A Minibinder for the DUF3077 Domain-Containing Protein

The target is a DUF3077 domain-containing protein, and the site considered here is a mostly helical surface. It poses a mixed chemical problem: a broad run of leucines and methionines offers grease to bury, while lysines, an arginine and glutamates around it demand matching charge. A binder must cover the first without mishandling the second. The example is a 63-residue minibinder. Every structure and every effect on binding described here came from a model's computed scoring of the interface, not from an experiment, so whether any of these designs really binds is unknown.

Target sequence: MSGVITHAYTPWLNVDVMSEQECRAALKDLLQEAFAKDQQLIELKIGSHKLNDMLVKLLDLFISENYSKLHAEMKPMAEYLQEQRAAKAARKVH

Starting binder sequence: PDMTLEEAARDLGMDPEELEENLQELINLSDLGDYLIENPDDDIEEEIEEFIEPANILTSFFQ

This is the structural model for those sequences.
Amino acid sequence: MSGVITHAYTPWLNVDVMSEQECRAALKDLLQEAFAKDQQLIELKIGSHKLNDMLVKLLDLFISENYSKLHAEMKPMAEYLQEQRAAKAARKVH
Amino acid sequence: PDMTLEEAARDLGMDPEELEENLQELINLSDLGDYLIENPDDDIEEEIEEFIEPANILTSFFQ
């Protein structure tokens, strides 16, 4: 097997030498990627809106000194964060 | 009858500093979301997913 030049490949999508079937498959893949990215961006905006709304309300509890309610809301979040830290530590052992 | 910040933190099993650190982590996550929205040319699909999953889980507790 002869050596292959190892600098970055140009993308191999060359429509001038592809069959019609190859072009249609590549287009379908590109459209699917575009739709997936668009859905991901929609989910990002929704998640950010929810998180920001929650954060404003938590800060309102802190400013108004309603610490018993702040504690109740924060408790499962703190437990989730602890579980995530432990899960990341376990994965690092692998 | 009010609960102090120290009493609330102790009941969670964390001191007041840890409670503030957890709140700061939520602020940092919100800042990450804002950054990702404002920088759509950064094609970092994994970083977006690393935001979306915790954002949905954490906000589900708040209801």

In the starting model, helix 2 of the binder set L36 and I37 against the target's L44, and E25 formed a salt bridge with the target's R85. Helix 3 placed F51 on the target's L44 and L51, and L58 and F61 on its M77 and Y80. In the tail loop, F62 covered the target's M54, L58 and M77. Each step below was compared with the incumbent, the best design so far.

Step 1 was L36->W + E45->Q + F62->M. Here's what it did to this binder: it sharply lowered predicted affinity, and the incumbent stayed. W36, on helix 2, still packed on the target's L44, and M62 kept all of F62's contacts. On helix 3, Q45 still packed on the target's Q40 but lost the backbone hydrogen bond to it. Such modest contact changes do not fully explain so large a drop.

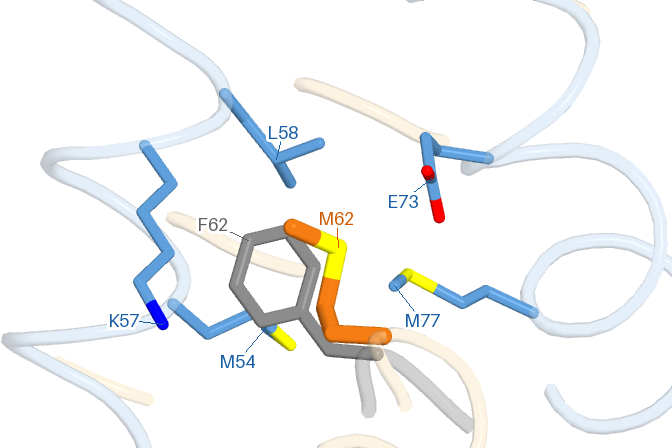
Close-up of F62->M with the target's M54, K57, L58, E73 and M77; the old side chain is gray, the new one orange and the target's residues blue. Throughout, dashed lines are the polar contacts of just the one model drawn; only those that persist from model to model count as bonds in the text.

Step 2 was M3->L + E25->R + I57->L + F61->Q. The modeled complex suggested that this set, versus the incumbent, greatly loosened binding, so it was dropped. On helix 2, R25 lost the salt bridge with the target's R85, probably because two positive charges repel. On helix 3, L57 stayed on the target's Y80, while Q61 gave up its P76. In the N-terminal loop, L3 gained the target's Y67 and H71 plus a backbone hydrogen bond to S68, which did not compensate.

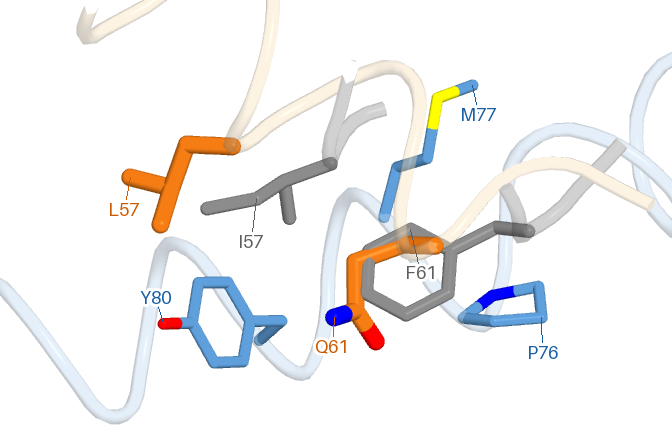
Close-up of F61->Q and I57->L with the target's P76, M77 and Y80.

Step 3 was L36->H + I37->T + F51->W. It was likely, relative to the incumbent, strongly detrimental to binding the target, and was not kept. L36 and I37 on helix 2 had both packed on the target's L44, as had F51 on helix 3, which also reached G47, S48 and L51. The model settled on no reliable placement for the variant. Polar histidine and threonine probably suited the greasy L44 poorly.

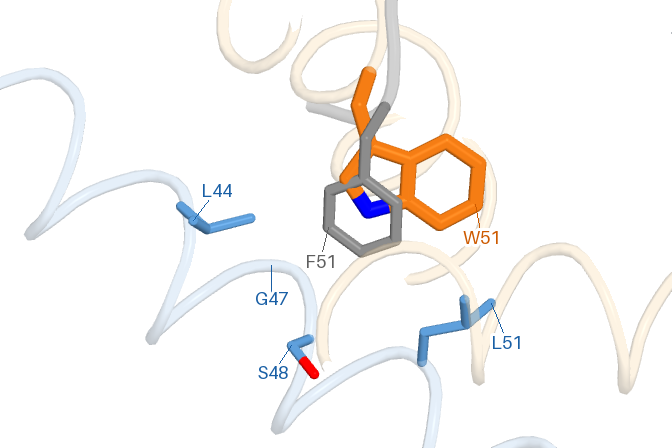
Close-up of F51->W, laid onto the earlier design's pose, with the target's L44, G47, S48 and L51.

Step 4 was E25->Q + L36->Y + I37->V + L58->G. It was predicted to render the binder far less potent at binding the target, and the incumbent stood. No trustworthy pose emerged. E25 had paired with the target's R85, and L58 on helix 3 had covered its M77 and Y80. Neutral glutamine cannot form that salt bridge, which may have contributed, though the four mutations cannot be separated.

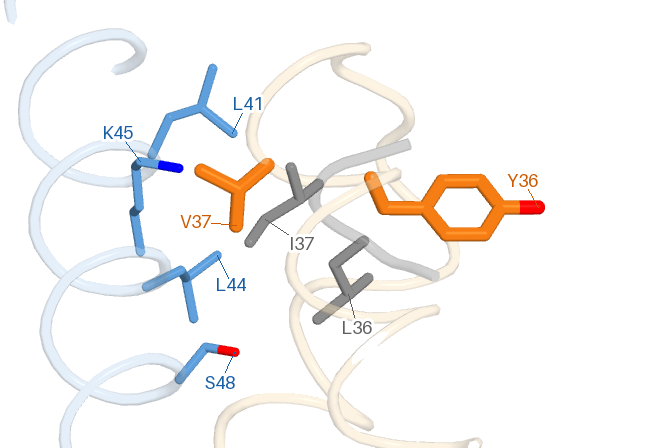
Close-up of I37->V and L36->Y with the target's L41, L44, K45 and S48.

Step 5 was L29->I + G33->Y + I37->H + F62->E. Here's what it did to this binder: it lowered predicted affinity by a wide margin, and nothing was carried forward. On helix 2, L29 had packed on the target's L51, and G33 had only brushed L44 and S48. The tail's F62 had covered M54, L58 and M77, close to E73. The new placements were unreliable, but a charged glutamate was probably a poor replacement for phenylalanine among those greasy residues.

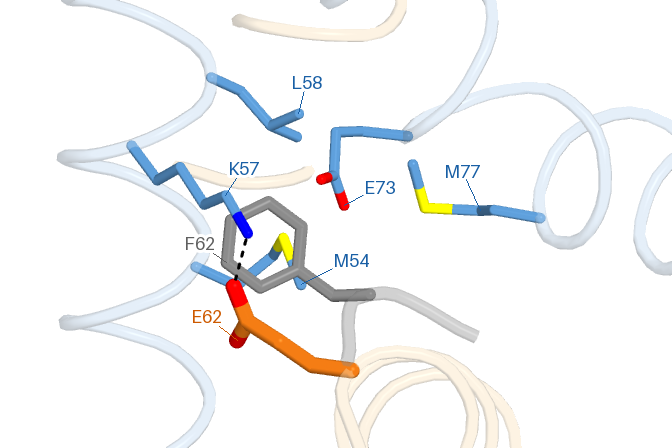
Close-up of F62->E with the target's M54, K57, L58, E73 and M77.

Step 6 was S30->W + L36->V + F61->M. The modeled complex suggested that these mutations, versus the incumbent, loosened binding severely; they were set aside. S30, on helix 2, had packed on the target's L51 and hydrogen-bonded to N52. F61, on helix 3, had packed on P76, M77 and Y80. The variant's contacts could not be read with confidence. Tryptophan is much larger than serine and may not have fitted at position 30.

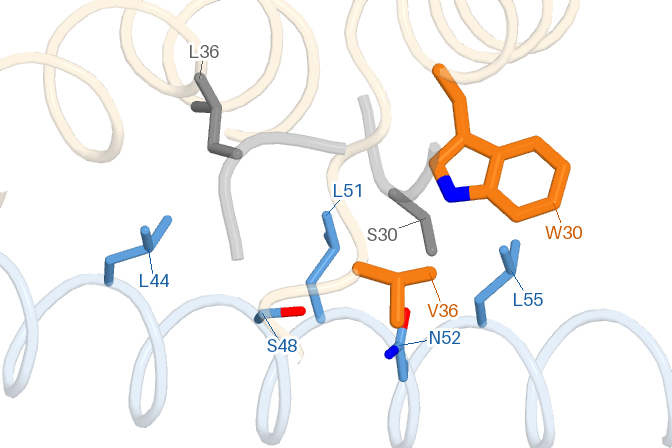
Close-up of S30->W and L36->V, laid onto the earlier design's pose, with the target's L44, S48, L51, N52 and L55.

Step 7 was L5->Q + A8->L + L29->E + L58->H. It was likely, relative to the incumbent, highly detrimental to binding the target, and was rejected. On helix 1, L5 had packed on the target's Y67 and A8 on its H71; L29 had met L51, and L58 had met M77 and Y80. No dependable pose replaced them. Three leucines had become polar or charged, which probably cost greasy contact.

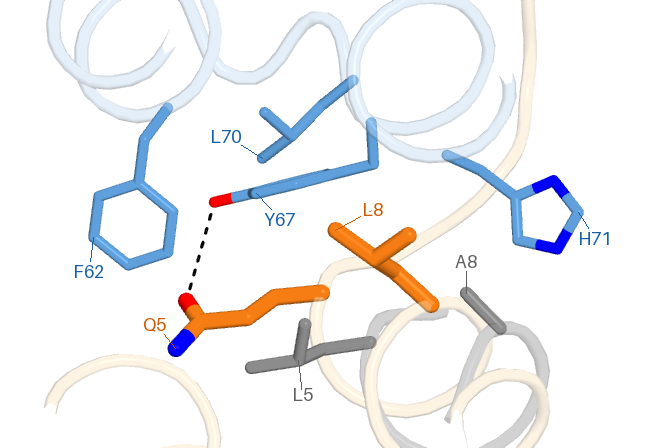
Close-up of A8->L and L5->Q with the target's F62, Y67, L70 and H71.

Step 8 was I37->L + E49->D + P54->V. It was predicted to render the binder neither more nor less potent at binding the target, so the incumbent was retained. L37 kept the target's L44 and K45. On helix 3, D49 gained a hydrogen bond to Q40, while V54 lost P54's steady contact with Y80. Elsewhere M3 gained H71 but A8 lost it. Gains and losses may simply have offset one another.

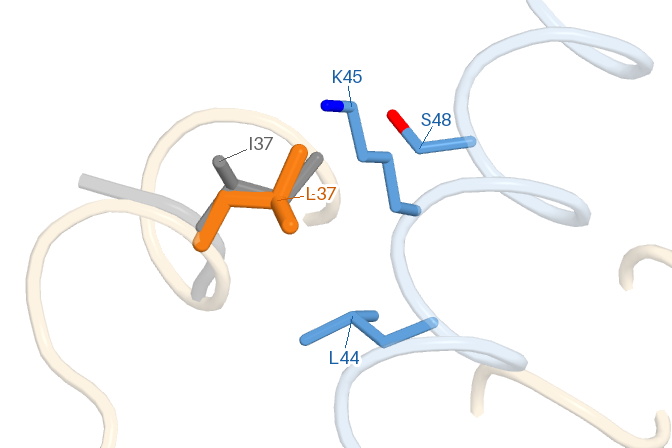
Close-up of I37->L with the target's L44, K45 and S48.

Step 9 was D11->H + L36->N + L58->F + F62->M. Here's what it did to this binder: it reduced predicted affinity heavily, leaving the incumbent in place. D11, on helix 1, had made no steady contact, whereas L36, L58 and F62 had all packed on greasy target residues. The model gave no firm placement for the variant. Polar asparagine was probably a poor partner for the target's L44, but its share of the loss is unknown.

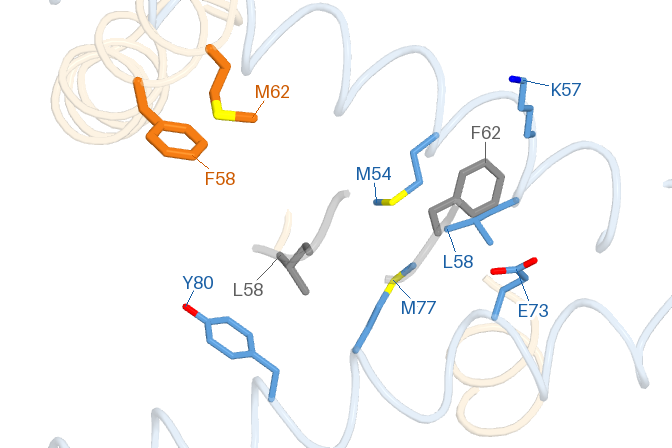
Close-up of F62->M and L58->F, laid onto the earlier design's pose, with the target's M54, K57, L58, E73, M77 and Y80.

Step 10 was G33->A + E45->L + I48->F + I52->V. The modeled complex suggested that this set, versus the incumbent, markedly loosened binding, and it went no further. On helix 3, E45 had held the target's Q40, I48 had packed on Q40 and L44, and I52 on E43 and L44. With no reliable new pose, the contacts do not explain the result; the larger phenylalanine at 48 may have crowded the site.

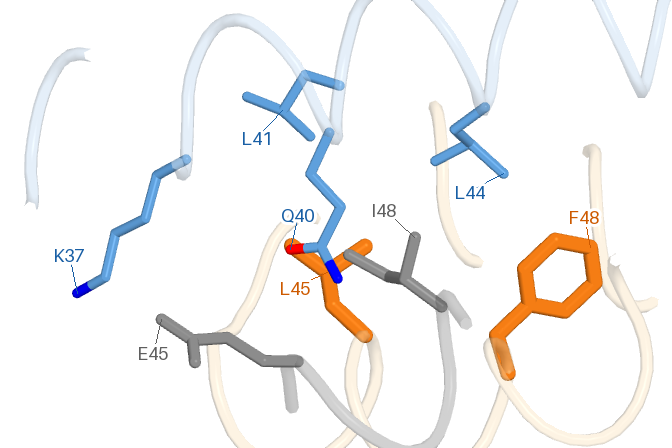
Close-up of E45->L and I48->F, laid onto the earlier design's pose, with the target's K37, Q40, L41 and L44.

Step 11 was S30->N + I57->R + F61->L + Q63->N. It was likely, relative to the incumbent, beneficial for binding the target, and became the new incumbent. N30 packed on the target's N52 and L55, giving up S30's contact with L51 and its hydrogen bond. R57 stayed on Y80, and L61 kept P76 and M77 without Y80. In the tail, N63 gained a backbone hydrogen bond to E73, a plausible but unproven source of the improvement.

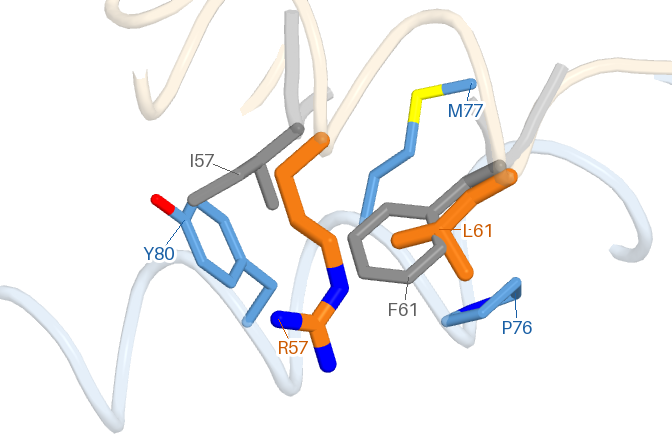
Close-up of F61->L and I57->R with the target's P76, M77 and Y80.

Step 12 was A8->N + L23->A + I37->P. It was predicted to render the binder far less potent at binding the target, so the design from step 11 remained. A8 had packed on the target's Y67 and H71, L23 on its M74, and I37 on L44 and K45. The new pose was too uncertain to interpret. Proline commonly disrupts helices, and position 37 lies in helix 2, so it may have disturbed the fold there.

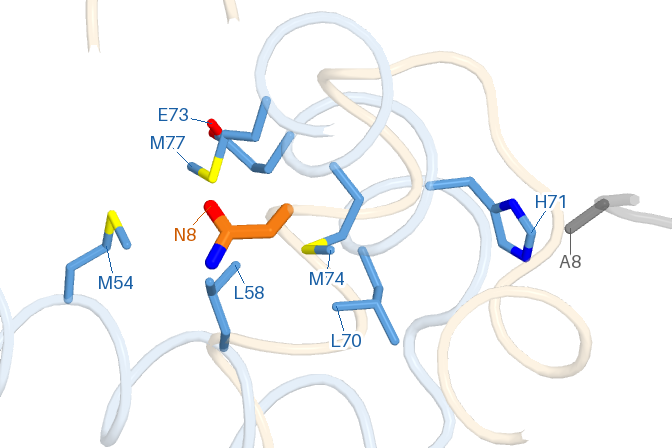
Close-up of A8->N, laid onto the earlier design's pose, with the target's M54, L58, L70, H71, E73, M74 and M77.

Step 13 was L26->Y + I27->M + L61->D. Here's what it did to this binder: it cut predicted affinity deeply, and the incumbent held. On helix 2, Y26 exchanged the target's M54 and M74 for M77 and L81, while M27 kept L55 and added L59. On helix 3, D61 kept only a slight touch on P76, having lost M77. A charged aspartate was probably unsuited to that greasy patch.

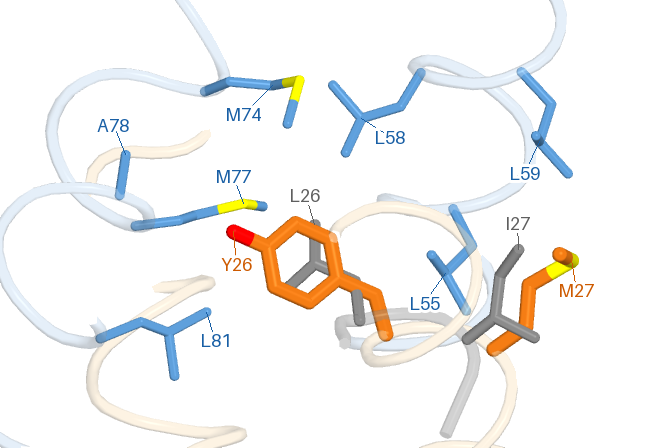
Close-up of L26->Y and I27->M with the target's L55, L58, L59, M74, M77, A78 and L81.

Step 14 was N22->E + E25->F + F51->H. The modeled complex suggested that these mutations, versus the incumbent, loosened binding drastically; none was kept. On helix 2, N22 had hydrogen-bonded to the target's R85 and E25 had formed a salt bridge with it. F51 had packed on L44, G47, S48 and L51. No confident arrangement followed, but uncharged phenylalanine at 25 could not have preserved the salt bridge.

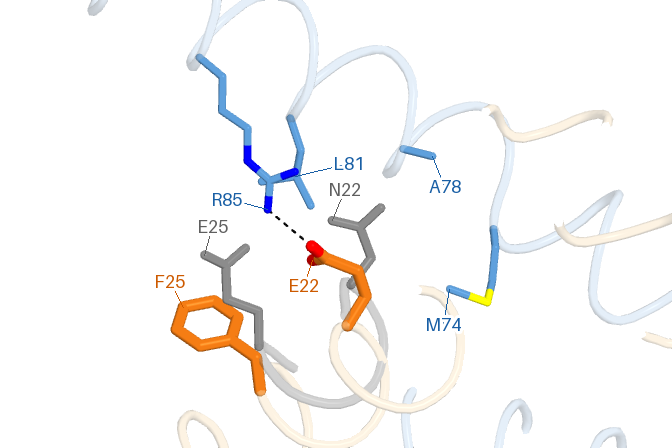
Close-up of N22->E and E25->F with the target's M74, A78, L81 and R85.

Step 15 was L26->I + E49->D + P54->V. It was likely, relative to the incumbent, beneficial for binding the target, and replaced it. I26 kept the target's M54 and M74 and added L55. D49 hydrogen-bonded to Q40, where E49 had sat near the like-charged E43, and V54 held Y80. N22 lost its hydrogen bond to R85. Step 8 had paired the same changes at 49 and 54 with I37->L, without gain, so L26->I may have helped, although the background also differed.

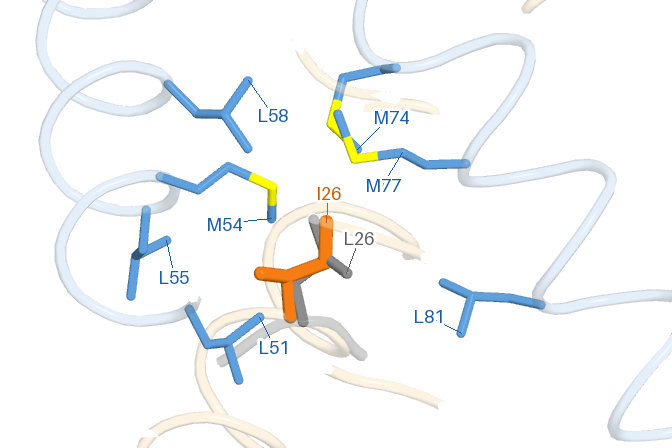
Close-up of L26->I with the target's L51, M54, L55, L58, M74, M77 and L81.

Step 16 was I26->T + E53->Y + T59->I + L61->F. It was predicted to render the binder much less potent at binding the target, and the step 15 design stayed. I26 had packed on the target's M54, L55 and M74; on helix 3, T59 had packed on K50 and M54, and L61 on P76 and M77. E53 had barely met Y80. The replacements had no clear pose, though polar threonine probably matched the greasy surroundings of position 26 less well.

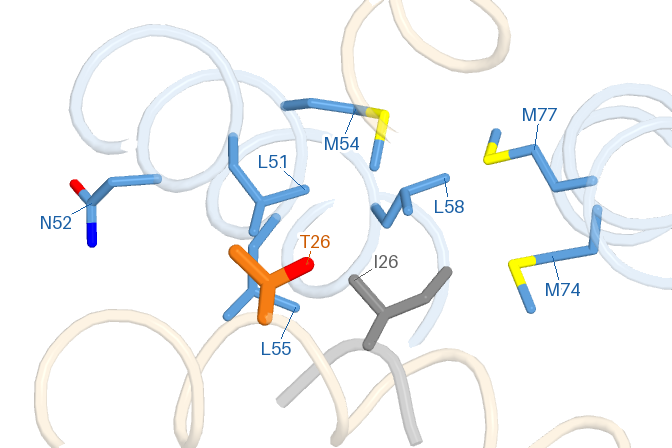
Close-up of I26->T, laid onto the earlier design's pose, with the target's L51, N52, M54, L55, L58, M74 and M77.

Step 17 was E25->D + I48->L + R57->Q + L58->V. Here's what it did to this binder: it lowered predicted affinity greatly, and the incumbent survived. D25 lost the salt bridge with the target's R85, perhaps because aspartate is shorter than glutamate. L48 and Q57 kept their predecessors' contacts, while V58 lost L81 but held M54, M77 and Y80. M14, in a loop, also lost M74 and K75.

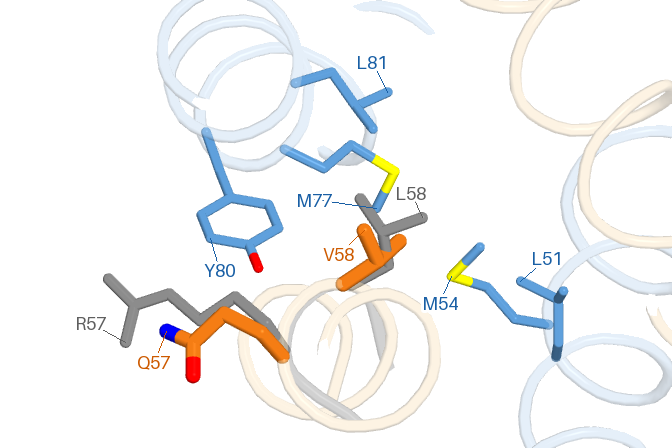
Close-up of L58->V and R57->Q with the target's L51, M54, M77, Y80 and L81.

The best design overall was therefore the one from step 15, carrying the mutations of steps 11 and 15 and predicted to bind plainly better than the start.

Final binder sequence: PDMTLEEAARDLGMDPEELEENLQEIINLNDLGDYLIENPDDDIEEEIDEFIEVANRLTSLFN

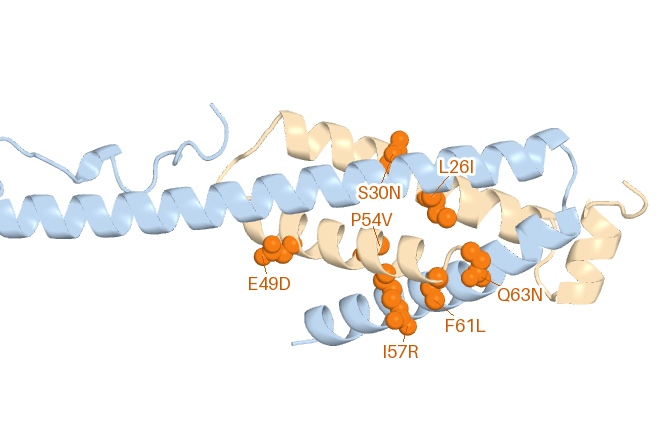
The whole final complex, with the target pale blue, the binder pale orange and the side chains that differ from the start shown as orange spheres.

What this target wants, as far as the predictions go, is a greasy core with a few well-placed polar contacts. At position 25 they favor glutamate, paired with the target's R85: arginine, glutamine, phenylalanine and aspartate all appeared in sets that fared far worse. At 36 and 37 they favor leucine and isoleucine against L44. Every replacement at 36 came in a losing set, though W36 kept its contact; leucine at 37 was tolerated in a neutral one. Position 26 favors a greasy side chain near M54, L55 and M74, with isoleucine in the best design and tyrosine and threonine in losing sets.

On helix 3, the predictions favor keeping F51 and L58, and leucine at 61, where aspartate, glutamine and methionine sat in losing sets; phenylalanine served the start but did not help when restored. In the tail, F62 covers M54, L58 and M77, and both methionine and glutamate there accompanied large losses. Asparagine at 30 and 63, arginine at 57, aspartate at 49 and valine at 54 belong to the best design, but their separate worth is unresolved. What to avoid is charge or polarity facing the leucines and methionines, and loss of the negative charge opposite R85. Since mutations were always made in groups, these remain leanings, not proofs.